Scientist: The target is an anti-sigma factor antagonist from Pseudonocardiaceae: MVAAPDFLDPPGDLLRIRRELADGAVVLRVAGDVDLSTAGKLSEQLRGARDFVVPPAPVIADLDEVEFLGSAGLMALVQENEACRQRGLTLRIVSSSRLVVRAISVAGLAEVLPVLPTVQAALTMT

The starting design is an 89-residue minibinder: MSEEEAVIEFLRILRKAAENSRNSDDARRKYVEYLKEQFEKFASSDNPFFRATGKAYADASPEDLAERFDVLAEMAERDLEVLERRERR

Structure prediction before any mutation:
């Protein structure tokens, strides 16, 4: 088992991202606020994960610990979803939170960014 | 215009439209129409976020749009407060 770095971000940041490897997939555990000041950090981590995986392994963004998801964060997710699609890669979004599901829904993005309830579901989807 | 500048402009449009829509039904109807026009303008861009949101909003009822726009405006206010703190530094 390859040990992932404990944290990619310093303590005290509004956005904290932990990277885990599972069955060739990269799982990004995202916690805190995804807003104008932090969305760039999310984009960089998604791009790094995208550059690491080999199809059919997905990139998984686990947003279950996200406390705020603003328009900047939604744009970052949509843009990286498109980048993955263009490269034959898959981005999967995980959350059981009404906050994340509602933010995606009110922006009209539910079909573009389908949300799965758990990382396990994201790992086993075909 | 950069992607970040486009996001900031979009957020400012949402906030200003919501501020202007308060306190009358006529202003609120104009708010929904105005934002729909803004989304249509952005839907022709290469930005996949605006393309997807524009398509989704074309199919929604006016009541659904008003509710969605109110939530988006609340989200925009929080995003813009972050920017405004940064500018005050």
């Amino acid at each position: 088992m390859v040990a992932a770095p404990d944290f990619l971000d310093p303590p005290g940041d509004l956005l904290r991202i932990r990277r885990e490897l599972a069955d060739g997939a990269v799982v990004l555990r995202v916690a805190g606020d995804v807003d104008l000041s932090t969305a760039g950090k999310l984009s960089e981590q998604l791009r790094g994960a995208r550059d690491f995986v080999v199809p059919p392994a997905p990139v998984i963004a686990d947003l279950d610990e996200v406390e705020f998801l603003g328009s900047a964060g939604l744009m970052a997710l949509v843009q990286e979803n498109e980048a993955c699609r263009q490269r034959g890669l898959t981005l999967r979004i995980v959350s059981s939170s009404r906050l994340v599901v509602r933010a995606i829904s009110v922006a009209g993005l539910a079909e573009v960014l389908p949300v799965l309830p758990t990382v396990q579901a994201a790992l086993t989807m075909t | 215009m950069s992607e970040e500048e486009a996001v900031i402009e979009f957020l400012r449009i949402l906030r200003k439209a919501a501020e202007n829509s308060r306190n009358s039904d006529d202003a609120r109807r104009k708010y929904v129409e105005y934002l729909k026009e803004q989304f249509e303008k952005f839907a022709s861009s290469d930005n996949p976020f605006f393309r997807a949101t524009g398509k989704a909003y074309a199919d929604a009822s006016p009541e659904d749009l008003a509710e969605r726009f109110d939530v988006l405006a609340e989200m925009a206010e929080r995003d813009l407060e972050v920017l405004e703190r940064r500018e005050r530094r």

Where do they meet?

Colleague: Binder helices 1, 3 and 4 cover a largely hydrophobic site formed by the target's helical stretches S71 to E82 and R102 to A107, with loop residues including D33, L36, F68 and L109. All structures and outcomes here come from computation, not from experiment.

Scientist: Take the candidate F49H/Y57H. Binder F49 sits against target L74, M75, V78 and L109, while Y57 touches target A107 and hydrogen-bonds to the V106 backbone. What happens?

Colleague: It is a far poorer predicted binder, with no reliable pose. Histidine probably suits the greasy patch under F49 badly, though either mutation could be responsible.

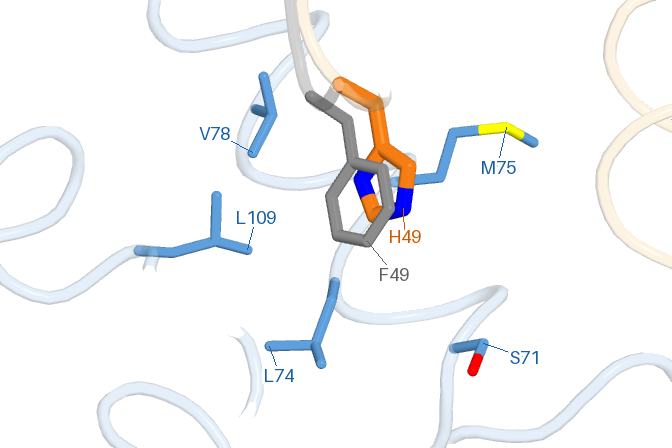
F49H near target L74, M75, V78 and L109, with the old side chain gray, the new one orange and target residues blue. The close-ups each come from a single predicted structure, whose polar contacts are dashed; the text counts only contacts that most of the models share.

Scientist: And E67M/R68V, on helix 4? E67 has no lasting contact, and R68 leans on target V106.

Colleague: The rank hardly moves, so the parent stays. M67 finds no steady partner and V68 only grazes V106. New hydrogen bonds from binder T53 and Y57 to the target backbone may offset lost packing.

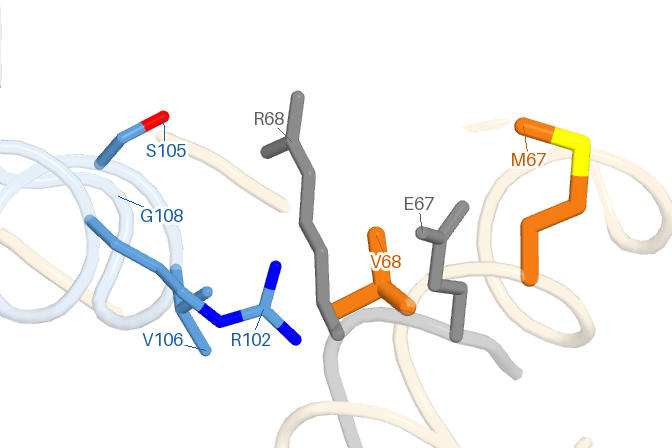
E67M/R68V beside target R102, S105 and V106.

Scientist: What about F49K alone, replacing the ring that lies on target L74, M75, V78 and L109?

Colleague: It is predicted to bind much more weakly, and no convincing complex forms. Lysine likely gives up the ring's broad packing while bringing a charge into a nonpolar patch.

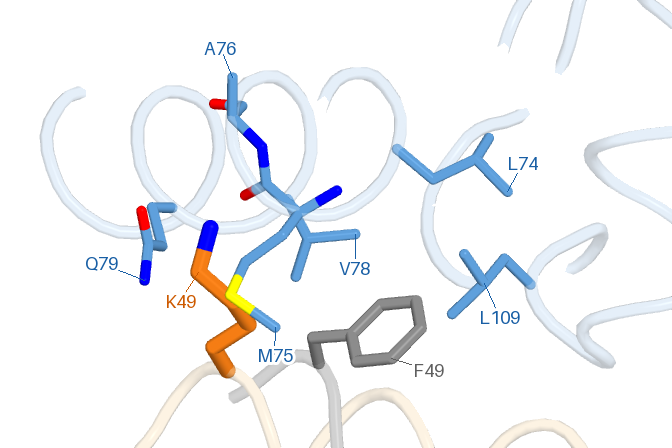
F49K laid onto the parent's pose, near target L74, M75, V78 and L109.

Scientist: Its neighbour P48 rests on target V78, Q79 and E82. How does P48T fare?

Colleague: It ranks far lower, without a trustworthy pose. Proline restricts the backbone, so it may hold this end of helix 3 in shape and position binder F49.

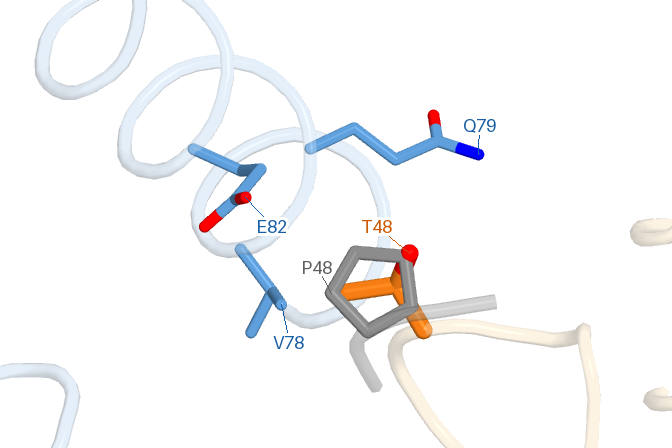
P48T beside target V78, Q79 and E82.

Scientist: Consider A52G/E67I/L80F. A52 brushes target G108, L109 and V112, L80 brushes target L36, and E67 has no steady partner.

Colleague: Predicted binding is essentially unchanged, and the parent is kept. G52 still skims target G108 and L109, while I67 and F80 make no lasting contact. These positions seem peripheral.

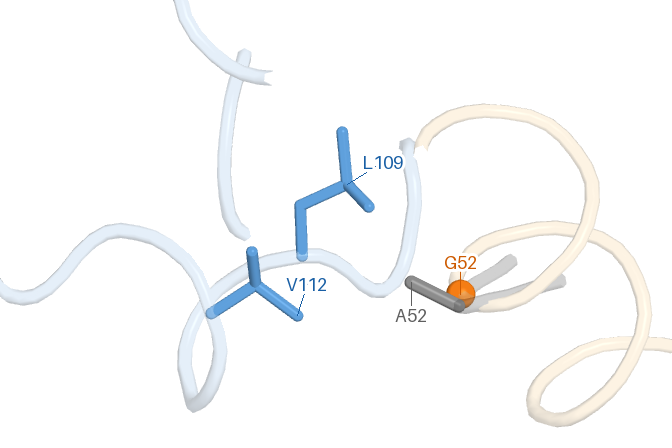
A52G near target L109 and V112.

Scientist: What of Y57L/V71I? Y57 touches target A107 and bonds to the backbone of V106, the residue that binder V71 also meets.

Colleague: This is a better predicted binder and becomes the parent. L57 only grazes V106, while I71 reaches target R102 as well as V106. The extra packing may help, although the two mutations cannot be separated. The tyrosine's hydrogen bond appears dispensable.

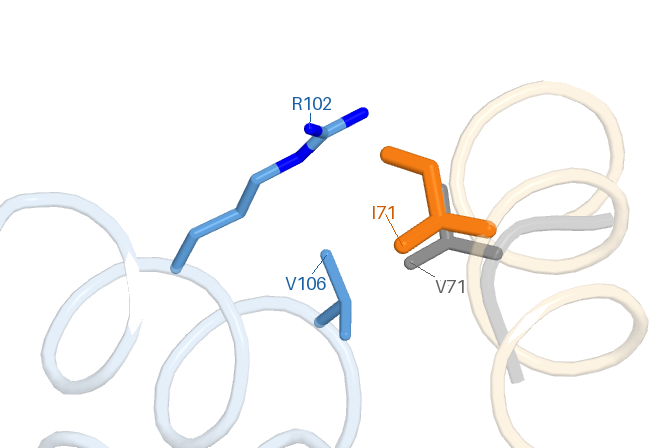
V71I beside target R102 and V106.

Scientist: On that parent, A56 lies against target G108. What does A56G do?

Colleague: The modelled interface improves, so the mutation is carried forward. G56 scarcely touches G108, but binder L57 now settles against it. Removing the methyl group plausibly lets helix 3 sit closer to this loop, even though a few contacts elsewhere disappear.

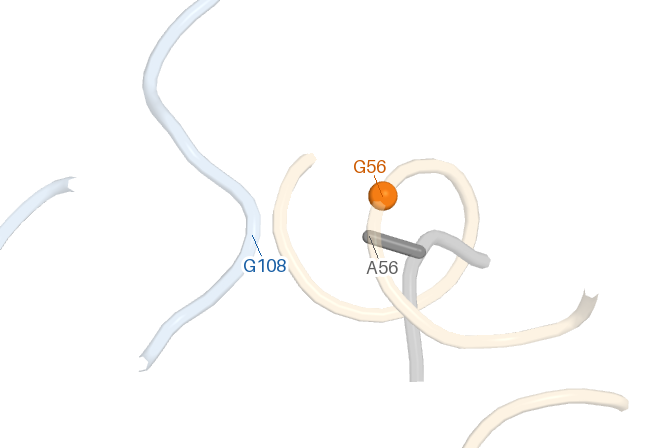
A56G opposite target G108.

Scientist: How about F49W/D79Y? F49 covers its hydrophobic patch. Binder D79 contacts target D35 and L36 and hydrogen-bonds to the backbone of L36 and S71.

Colleague: The pair is expected to reduce affinity sharply, and no dependable pose emerges. Tryptophan may be too bulky for the patch, and tyrosine is unlikely to reproduce the aspartate's short-range bonds. Either could account for it.

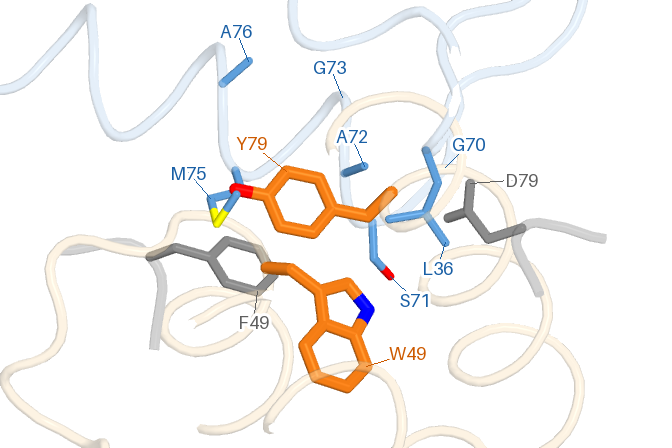
F49W/D79Y laid onto the parent's pose, near target L36, S71, A72 and M75.

Scientist: Then T53V/M75N. T53 hydrogen-bonds to the backbone of target A107, and the binder's M75 touches target G70.

Colleague: It ranks about level with the parent, which stays. V53 trades the hydrogen bond for packing against target L109, and N75 meets target F68. The exchanges may roughly cancel.

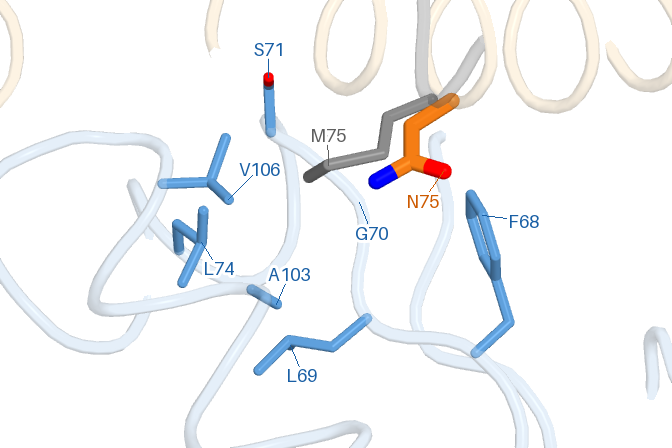
M75N near target F68, G70 and A103.

Scientist: And E4A/F49V? E4 just brushes target M75, one of the residues under F49 along with L74, V78 and L109.

Colleague: The modelled interface deteriorates. A4 rests on target M75, and V49 touches M75 and Q79 but lets go of L74, V78 and L109. Valine is probably too short to fill the patch, though E4A may contribute.

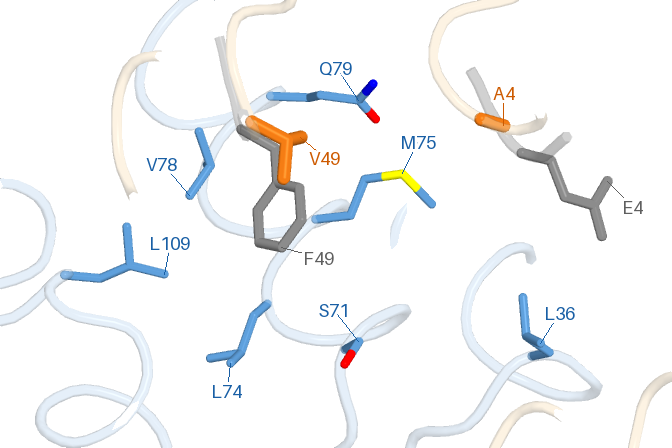
E4A/F49V near target L74, M75, V78 and L109.

Scientist: What about L57Y/M75N? L57 now lies on target A107 and G108, and binder M75 on G70.

Colleague: That candidate is predicted to bind more weakly. Y57 regains its bond to the target V106 backbone but leaves G108, and N75 meets target F68. Binder R68 also loses a bond to the target S105 backbone. Since M75N was tolerated alongside T53V, tyrosine is the likelier cause, perhaps fitting this loop less closely.

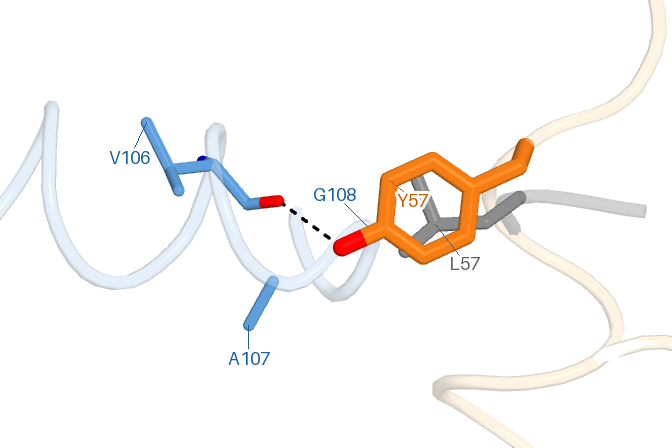
L57Y beside target V106, A107 and G108.

Scientist: In the same region, G56H/L57M? G56 skims target G108, and L57 covers A107 and G108.

Colleague: It is a poorer predicted binder. H56 presses on G108, M57 keeps only A107, and binder T53 and R68 lose hydrogen bonds to the target backbone. Bulk at 56 may prop the helix away, consistent with A56G, but methionine could share the blame.

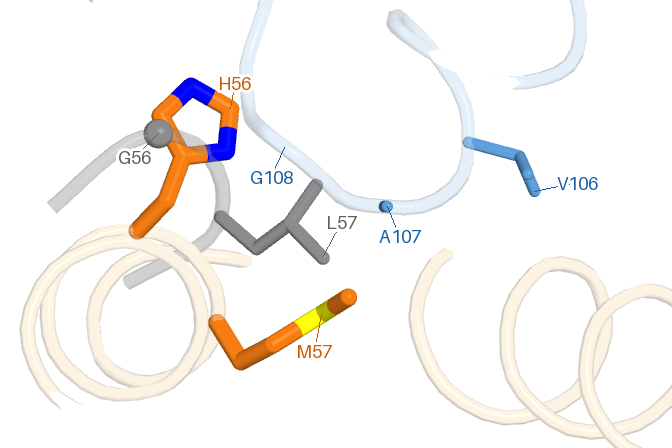
G56H/L57M beside target V106, A107 and G108.

Scientist: How does V7L/E74Y do? V7, on helix 1, touches target M75, and E74 has no regular contact.

Colleague: It is expected to enhance affinity and takes over as the parent. L7 spans target S71, A72 and M75, and binder E67 gains a salt bridge to target R102. Y74 makes no steady contact, so leucine's longer reach is the natural explanation, though it is not tested alone.

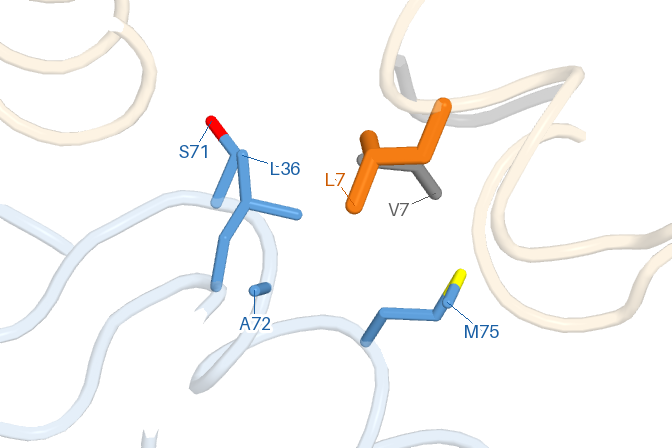
V7L against target S71, A72 and M75.

Scientist: Take L11H/T53F/D79T. L11 touches target L36, and T53 meets target L109 and bonds to the A107 backbone. D79 bonds to the backbone of target L36 and S71, close to the like charge of D35.

Colleague: This one ranks much lower. H11 hydrogen-bonds to target S71, but F53 merely rests on A107, and T79 hardly reaches L36 and S71. Losing the backbone bonds probably outweighs any relief from charge repulsion, though no single mutation can be blamed.

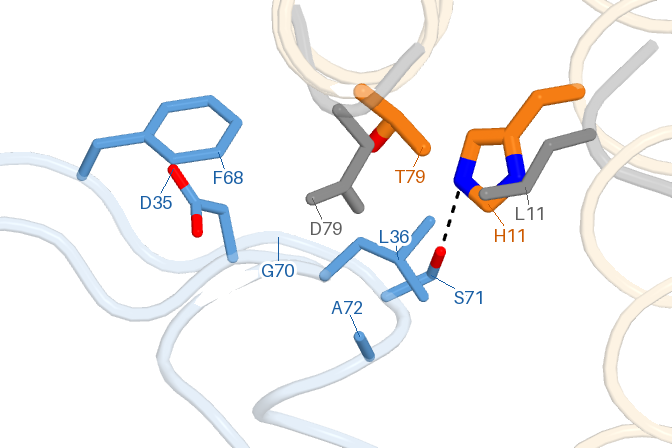
L11H/D79T near target D35, L36 and S71.

Scientist: What about E3D/I71T/V82T? E3 hydrogen-bonds to target Q79, I71 sits on target V106, and V82 on target D35.

Colleague: It is predicted to bind more tightly and becomes the parent. D3 keeps the Q79 bond and adds contact with target M75. T71 stays on V106 and hydrogen-bonds to target R102, replacing the salt bridge from binder E67, while T82 stays on D35. Threonine's methyl and hydroxyl seem suited to this mixed edge, but the credit belongs to the trio.

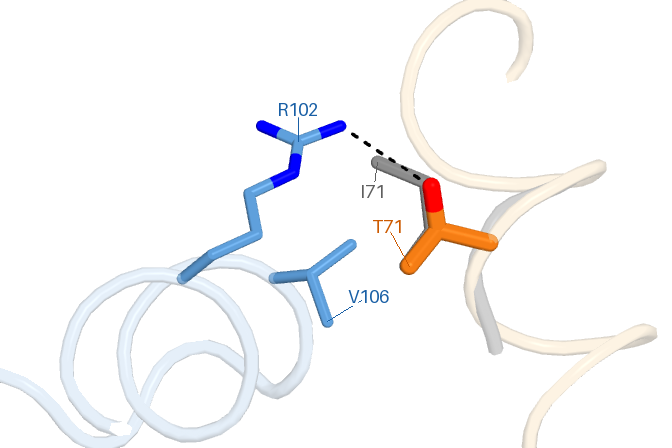
I71T beside target R102 and V106.

Scientist: Binder M75 now touches target G70 and A103. What does M75I do?

Colleague: The modelled interface is no better or worse, so methionine stays. I75 keeps G70 and swaps A103 for F68. As with asparagine, this spot seems to accept another way of packing.

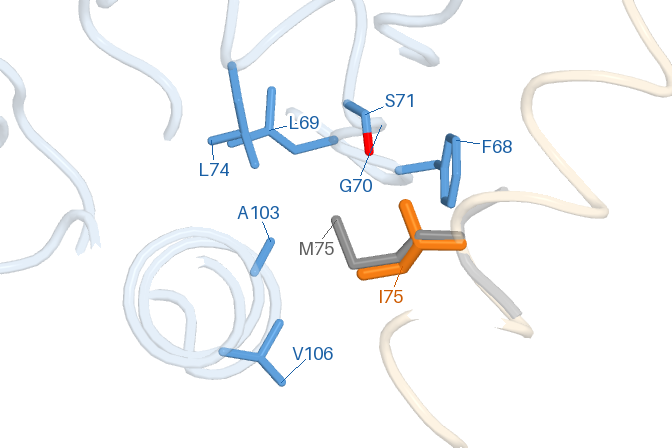
M75I near target F68, G70 and A103.

Scientist: And E4D? That glutamate only grazes target L36 and M75.

Colleague: It is expected to reduce affinity. D4 still grazes target M75, while binder I8, A52 and L57 lose contacts with target L36, V112 and G108, respectively. Its own contacts explain little. Aspartate favors helices less than glutamate, which might unsettle helix 1.

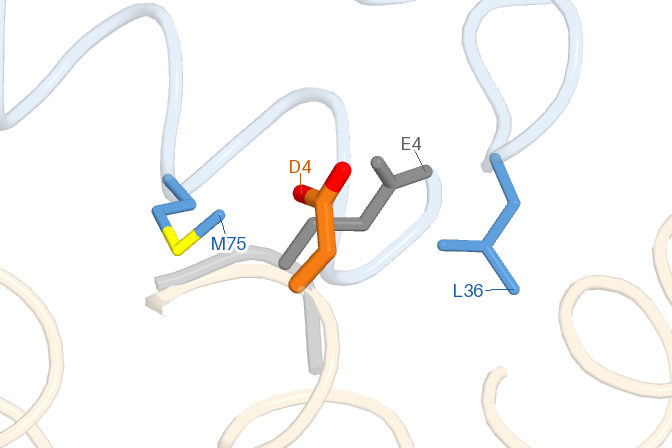
E4D near target L36 and M75.

Scientist: What about P48L/M75I? P48 rests on target E82, and binder M75 on G70 and A103.

Colleague: The modelled interface deteriorates badly. L48 touches target V78 and E82, and I75 meets F68 and G70, but binder F49 slips off V78. M75I alone changed little, which points to P48L. Since threonine also fared badly, the proline's shape probably matters.

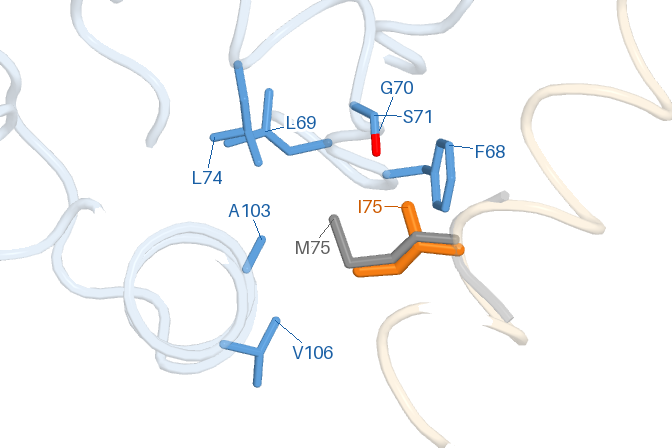
M75I, from the P48L/M75I candidate, near target F68, G70 and A103.

Scientist: Which design comes out best overall?

Colleague: The one carrying E3D/V7L/A56G/Y57L/V71T/E74Y/V82T relative to the start. It is a far better predicted binder, with a confidently modelled interface: MSDEEALIEFLRILRKAAENSRNSDDARRKYVEYLKEQFEKFASSDNPFFRATGKGLADASPEDLAERFDTLAYMAERDLETLERRERR

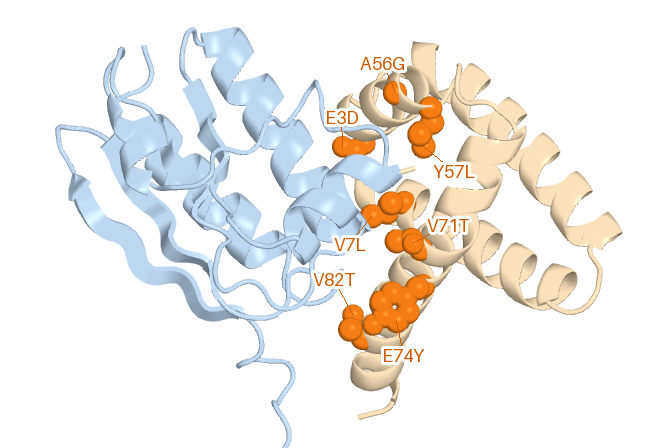
The final complex, with the target pale blue, the binder pale orange and side chains that differ from the start as orange spheres.

Scientist: So what does this target want from a binder?

Colleague: On helix 3, the predictions favor proline at 48 and phenylalanine at 49, covering target L74, M75, V78 and L109. They favor glycine at 56 and leucine at 57, close against target A107 and G108. On helix 1, the best design has leucine at 7 across target S71, A72 and M75, with D3 bonding to target Q79.

Helix 4 supplies most of the polar contacts. D79 bonds to the target backbone at L36, S71 and A72, R78 pairs with target D33, and T71 bonds to target R102. Binder positions 67 and 75 look permissive.

The predictions argue against replacing P48, putting a charge at 49 or shortening E4 to aspartate. Resizing F49, adding bulk at 56 and replacing D79 also look risky, although that evidence comes from combined mutations.